# Mutating a minibinder against a CbrC family protein

The target was a CbrC family protein from Planctomycetia.

Target sequence: MGTIFRYIDDSILPHYVEKEKHCQVCEQEKPQYQIYIDIEFEDSVEQYFSACAECIRKIPLRYFSPKDDEGIIQQLVNQHHPKGTKSASQRFAMMVNICDEYRRTPRLPNFIQHDDWPHCCGDFAEFIGDAGETFFGPYHEFEWWGPENDGALEYGLEGMIGGEDRVSLFRCLACEKKYWTFQCT

Starting binder sequence: MYVAKVKYGENNELNAEVEANSLEEAIEKAKEKIREFFEKRGRSTSDLIQMVLYDEEENAYIVGFMFAEDYYKSEDPEKVPLIEVTIRELGQ

All structures and binding effects described here were computed, not measured.

## 1. D47→Q, G64→W, Y71→E

The takeaway for D47→Q, G64→W and Y71→E was that predicted binding deteriorated sharply, so the starting design remained the baseline. Binder D47 had formed a salt bridge with target R62, G64 had grazed target F92, and Y71 had rested on target V96 while hydrogen-bonding to N97. The mutant could not be placed reliably. Losing a charge pair, adding a bulky tryptophan and removing an aromatic contact could each have contributed.

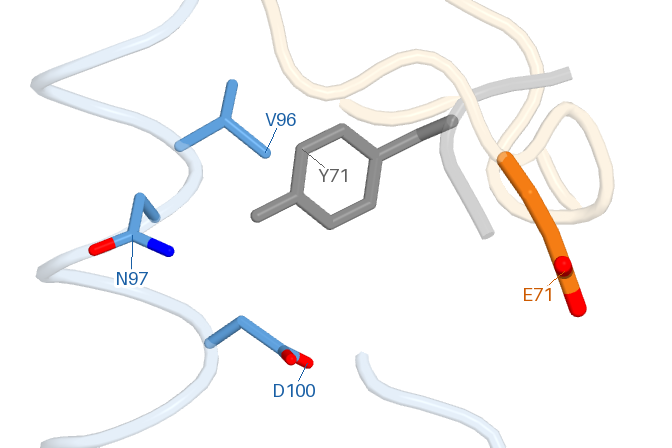
Y71→E laid onto the baseline pose, with the old side chain gray, the new one orange and target V96, N97 and D100 blue. In every panel, a dashed line is a polar contact in that particular model; a bond that most other predictions lack is treated as absent in the text.

## 2. K73→E

If tested, K73→E was expected to come out ahead of the baseline, and it was carried forward. This position in the binder's second helix made no consistent target contact as either lysine or glutamate, so the contacts did not explain the gain.

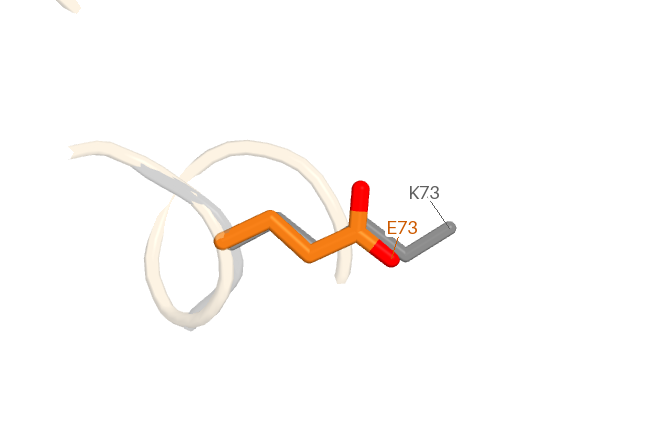
K73→E, with no target residue near enough to draw.

## 3. L53→F, E57→D, E78→R

The complex bearing L53→F, E57→D and E78→R was predicted to be far looser, and the baseline stood. L53, on the binder's third strand, had nestled against target Q74, F92 and M95. In the binder's loops, E57 had paired with target K83 and E78 had hydrogen-bonded to target Q90. No trustworthy arrangement emerged for the mutant. Crowding by phenylalanine, aspartate's shorter reach and the charge reversal were all plausible causes.

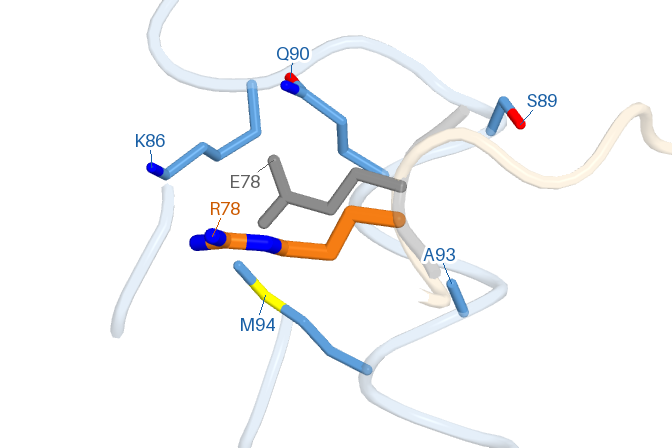
E78→R with target K86, S89, Q90, A93 and M94.

## 4. M51→Q, E84→R

The call for M51→Q with E84→R was that predicted binding went up, making this the new baseline. M51, on the binder's third strand, had touched target E70, I73, F92, M95 and C99. Glutamine, similar in length but polar at its tip, kept target F92 and M95 and added V96, which binder M66 now also reached. Position 84, on the fifth strand, only brushed target A88 before and after. Repacking around position 51 seemed the likelier cause, although neither mutation was tried alone.

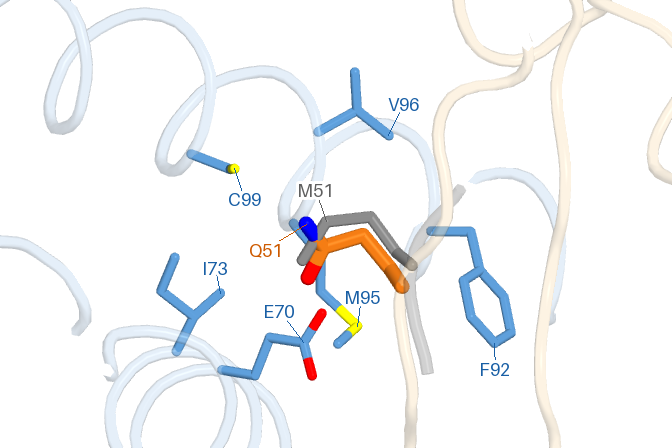
M51→Q with target E70, I73, F92, M95, V96 and C99.

## 5. V6→I, V52→K, R84→E

Put simply, V6→I, V52→K and R84→E made the modelled binder stick more tightly, and all three were kept. V52, on the binder's third strand, had only skimmed the target, whereas the long, positive lysine lay against target E70 and formed a salt bridge with it. Binder position 6 made no steady contact, and the restored E84 stayed peripheral.

Elsewhere, binder V80 gained a backbone hydrogen bond to target S89, while binder E57 lost its bridge to target K83. The new charge pair was an attractive explanation, but its effect was not isolated.

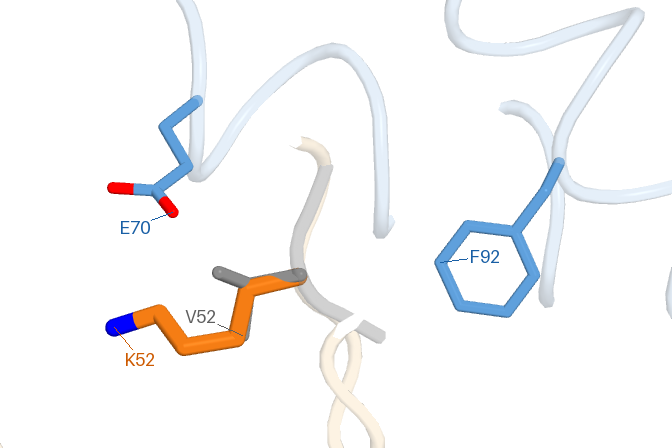
V52→K with target E70 and F92.

## 6. E58→I, I62→H, L82→V

For E58→I, I62→H and L82→V, the takeaway was a steep fall in predicted binding, and none was kept. Isoleucine removed the binder loop's salt bridge from E58 to target K83. On the fourth strand, the more polar histidine scarcely met target F92, where I62 had sat snugly. Binder V82 still touched that ring but traded target A88 for S89. Binder K52 also lost its bridge to target E70, and a regained bridge from binder E57 to target K83 apparently did not compensate.

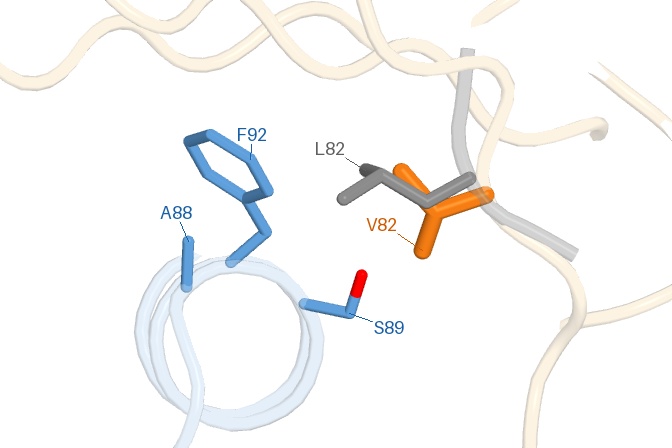
L82→V with target A88, S89 and F92.

## 7. E58→V

E58→V was expected to finish far behind the baseline if tested, and it was dropped. Uncharged valine could not replace the loop glutamate's salt bridge to target K83. Binder D55 lost its bridge to that lysine too, although E57 now touched it, and binder Y71 lost its hydrogen bond to target N97. This single mutation suggested that E58 helped organize the acidic residues around target K83, and that E58→I had contributed to the preceding loss.

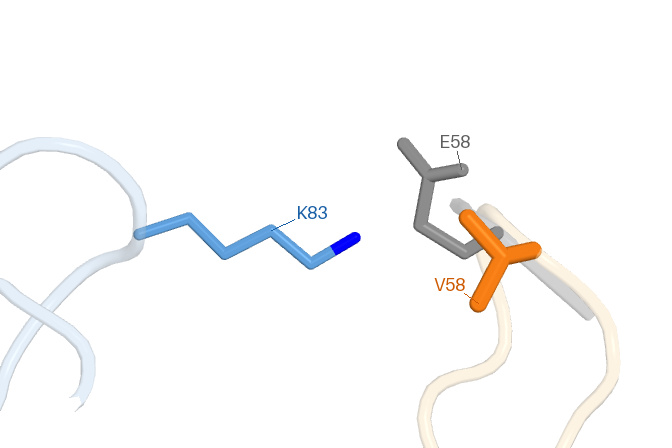
E58→V with target K83.

## 8. K52→R, D55→P

With K52→R and D55→P, the computed complex was much looser than the baseline, which stayed in place. These third-strand positions lost their salt bridges to target E70 and K83, respectively. The binder shifted, also separating its I49 from target L61 and its E58 from target K83. Arginine preserved the positive charge, whereas proline removed a charge and restricted the backbone, making it the stronger suspect without clearing arginine.

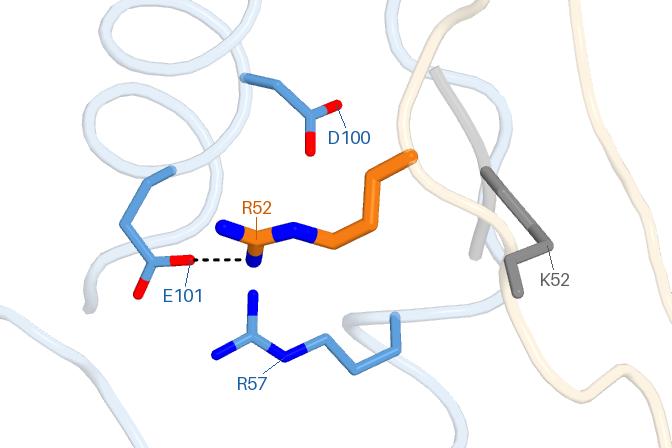
K52→R, with the old binder laid onto the new pose and target R57, D100 and E101 drawn.

## 9. V63→P, Y71→F, E78→K

The call on V63→P, Y71→F and E78→K was that predicted binding went sharply down, so the baseline held. The mutant found no dependable binding position. Binder V63 had only grazed target F92, but proline lacks a backbone amide hydrogen and may have disrupted the fourth strand. Phenylalanine lacked the hydroxyl of binder Y71, which had hydrogen-bonded to target N97, and lysine reversed the charge beside target Q90.

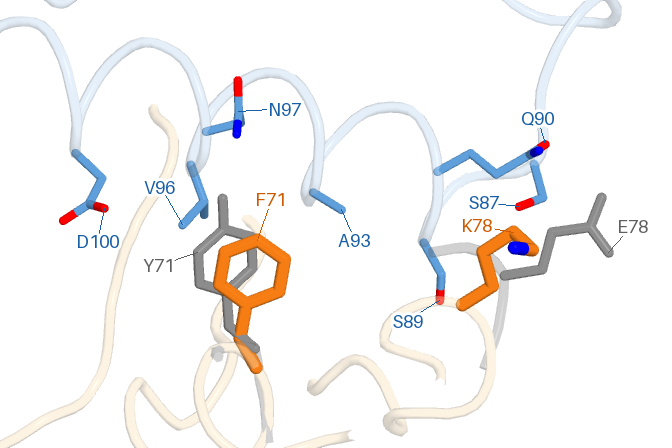
Y71→F and E78→K laid onto the baseline pose, with target residues including Q90, V96 and N97.

## 10. Y72→Q, P77→K, L82→V

In short, Y72→Q, P77→K and L82→V were predicted to make the binder stick far less tightly, and were discarded. Y72, on the binder's second helix, had hydrogen-bonded to target D100 and R104. Binder loop residue P77 had leaned on target Q90, and L82 on target A88 and F92. With the mutant's placement uncertain, the lost ring, a more flexible loop and a shorter hydrophobic side chain all remained possible causes.

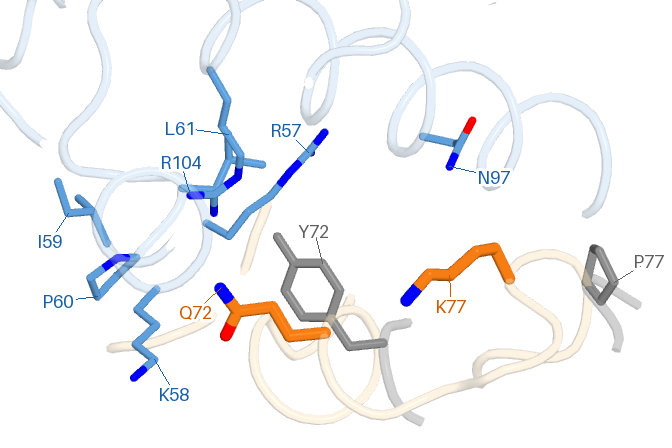
Y72→Q and P77→K with target residues including L61, N97 and R104.

## 11. K5→N, P77→E

The takeaway for K5→N with P77→E was much poorer predicted binding, leaving the baseline unchanged. Position 5, on the binder's first strand, had no lasting target contact either way. Binder E77 kept contact with target Q90 and added A93, but the salt bridge from binder K52 to target E70 disappeared. Losing proline's rigidity might have mattered, though the local contacts did not explain so large a decline.

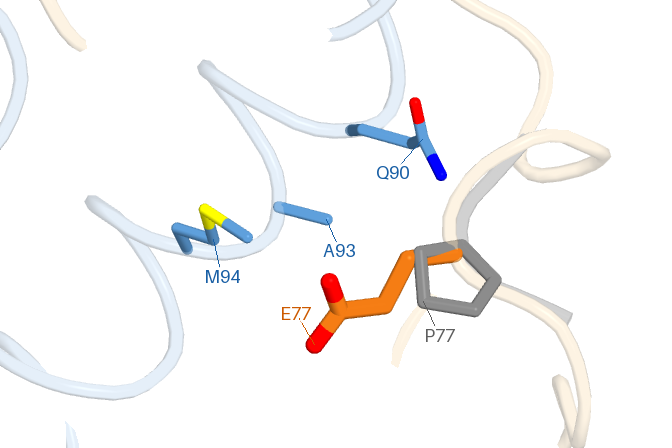
P77→E with target Q90, A93 and M94.

## 12. K52→E, Y71→H

In a test, K52→E with Y71→H was expected to trail the baseline badly, and the pair was rejected. No credible complex emerged. Glutamate at binder position 52 would have faced target E70, plausibly turning attraction into repulsion. Histidine offered a smaller, more polar ring where binder Y71 had covered target V96 and N97, so either mutation could have been costly.

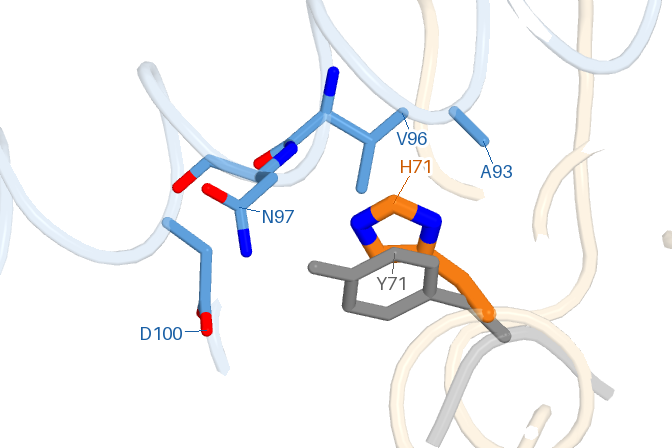
Y71→H laid onto the baseline pose, with target A93, V96, N97 and D100.

## 13. Y54→L, Y72→R, P77→M

The complex carrying Y54→L, Y72→R and P77→M was predicted to be far looser, and the baseline was retained. The mutant's position on the target was unresolved. Binder Y54, on the third strand, had made a backbone hydrogen bond with target Q74. Arginine in place of binder Y72 might have paired with target D100 but also risked repelling R104, while methionine removed the rigid proline beside target Q90.

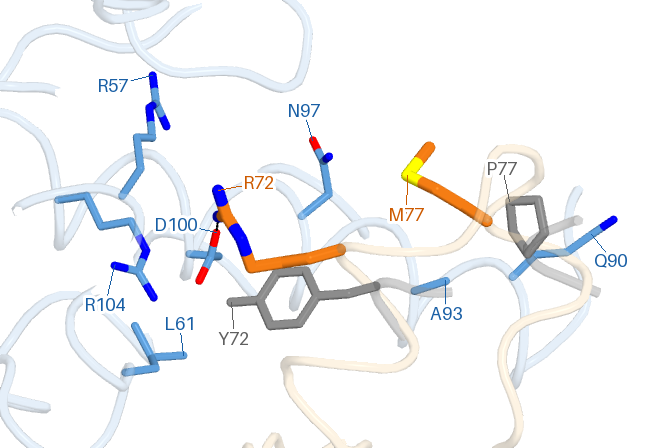
Y72→R and P77→M with target residues including Q90, D100 and R104.

## 14. V80→T

The call for V80→T was that predicted binding stayed about flat, so it was not adopted. Threonine resembles valine in shape but carries a hydroxyl. This binder loop position went from a backbone hydrogen bond with target S89 to a glancing contact, and binder Y71 lost its close fit against target N97. Neither interaction appeared essential.

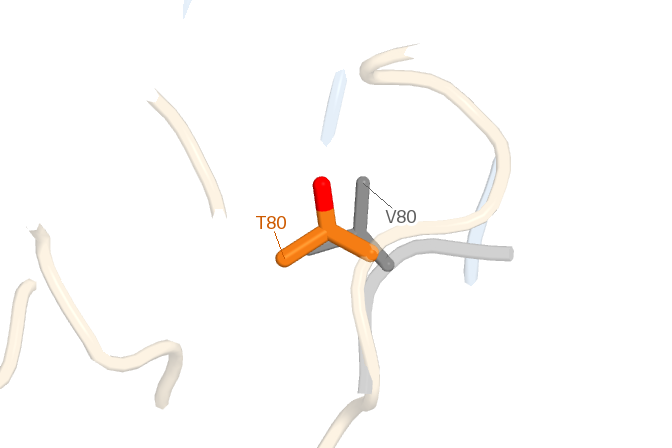
V80→T, with no target residue close enough to show.

## 15. E58→H, M66→P, E84→H

Put simply, E58→H, M66→P and E84→H greatly weakened the binder's predicted grip, and none was carried forward. The mutant could not be positioned with confidence. Binder E58 had paired with target K83, and M66, on the fourth strand, had spread across target S89, F92 and A93. The lost charge and a proline in the strand seemed likelier causes than the change at binder E84, which had hardly reached target A88.

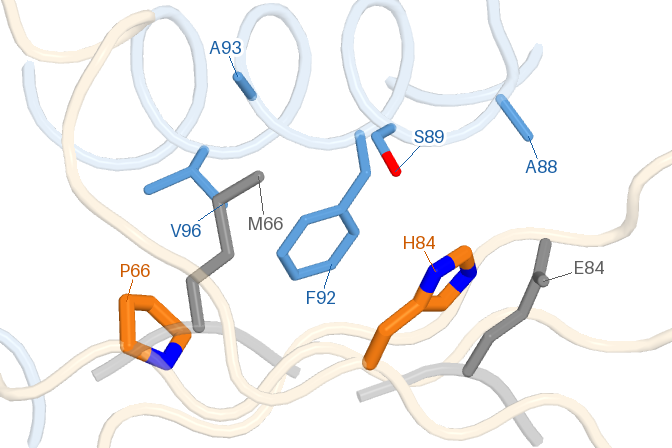
M66→P and E84→H with target A88, S89, F92, A93 and V96.

## 16. I49→K, L53→I

For I49→K with L53→I, the takeaway was a large loss of predicted binding, so the baseline stayed. On the binder's third strand, I49 had fitted against target L61 and V96, and L53 against target F92 and M95. No reliable placement was found. Lysine would have brought charge to a hydrophobic patch, while isoleucine, which branches nearer the backbone than leucine, may have fitted poorly.

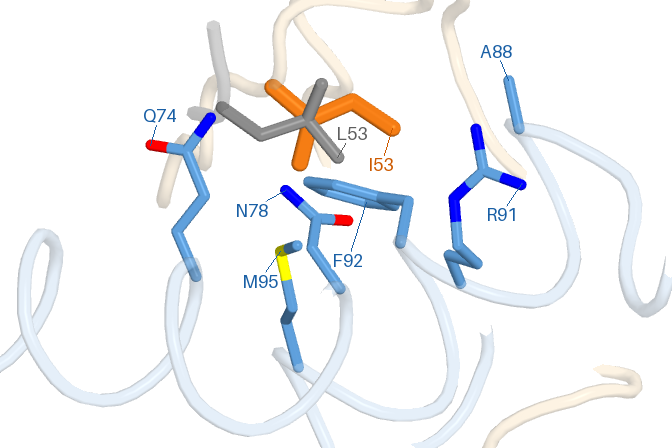
L53→I with target Q74, N78, A88, R91, F92 and M95.

## 17. M66→L

If tested, M66→L was expected to come out roughly level with the baseline, and methionine was retained. Leucine touched target V96 instead of S89, F92 and A93. Binder V80 lost its hydrogen bond to target S89, and binder Y71 its snug contact with target N97. One hydrophobic contact apparently could stand in for another on this part of the fourth strand.

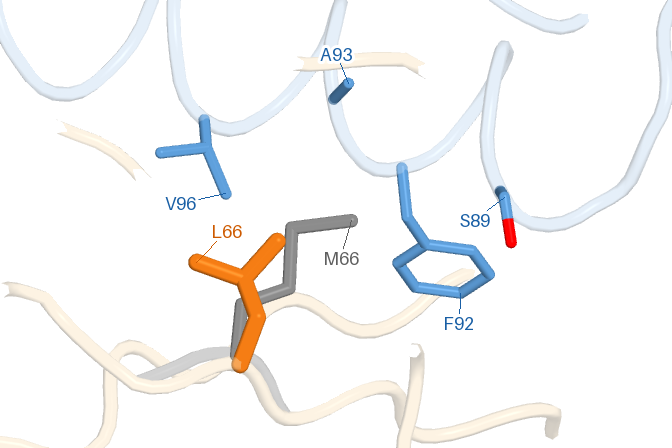
M66→L with target S89, F92, A93 and V96.

## 18. Y54→F, E69→K, V80→I

The complex bearing Y54→F, E69→K and V80→I was predicted to be tighter, and this mutant became the baseline. The backbone hydrogen bond at binder position 54 moved from target Q74 to N78. Binder I80 preserved the backbone bond to target S89, while position 69, in the second helix, still had no steady contact. Binder D47 lost its salt bridge to target R62. These contacts neither clearly explained the gain nor singled out one mutation.

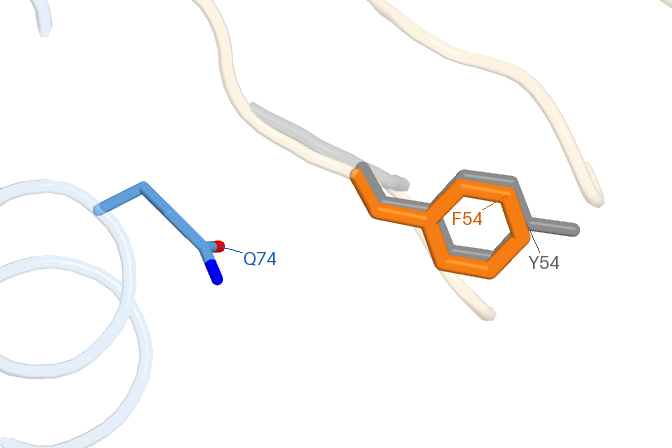
Y54→F with target Q74.

## The final design and what the target favored

The best design was that last mutant, predicted to bind far better than the start. It carried V6→I, M51→Q, V52→K, Y54→F, E69→K, K73→E and V80→I.

Final binder sequence: MYVAKIKYGENNELNAEVEANSLEEAIEKAKEKIREFFEKRGRSTSDLIQQKLFDEEENAYIVGFMFAKDYYESEDPEKIPLIEVTIRELGQ

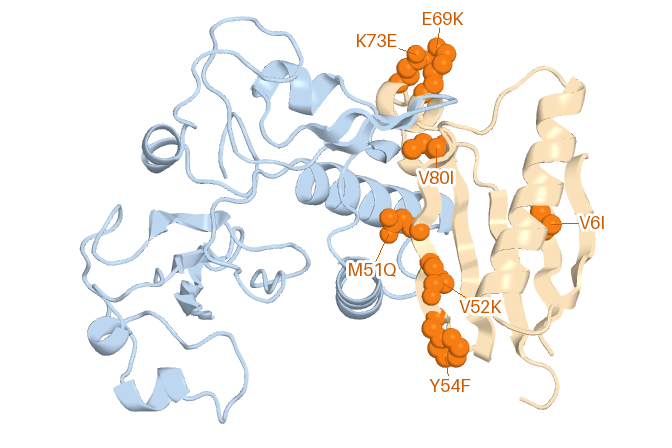
The final complex, with the target pale blue, the binder pale orange and side chains that differ from the start as orange spheres.

The predictions favored a largely hydrophobic binder surface over target F92, M95, V96 and L61, supplied by binder I49, L53, I62, M66 and L82. Glutamine suited binder position 51, and leucine was tolerated at 66.

Around that patch, they favored complementary charges: lysine at binder position 52 facing target E70, and acidic D55, E57 and E58 facing target K83. Of these, only E58 had support from a single mutation. The best design also kept binder Y71 against target V96 and N97, binder Y72 bonded to target D100 and R104, and binder P77 and E78 beside target Q90. Binder positions 54 and 80 contributed backbone hydrogen bonds and accepted conservative replacements.

The predictions argued against removing the charge at binder position 58. More tentatively, because these mutations came in groups, they disfavored proline in the interface strands, charge at 49, charge reversal at 52 or 78, and replacing Y71, Y72 or P77.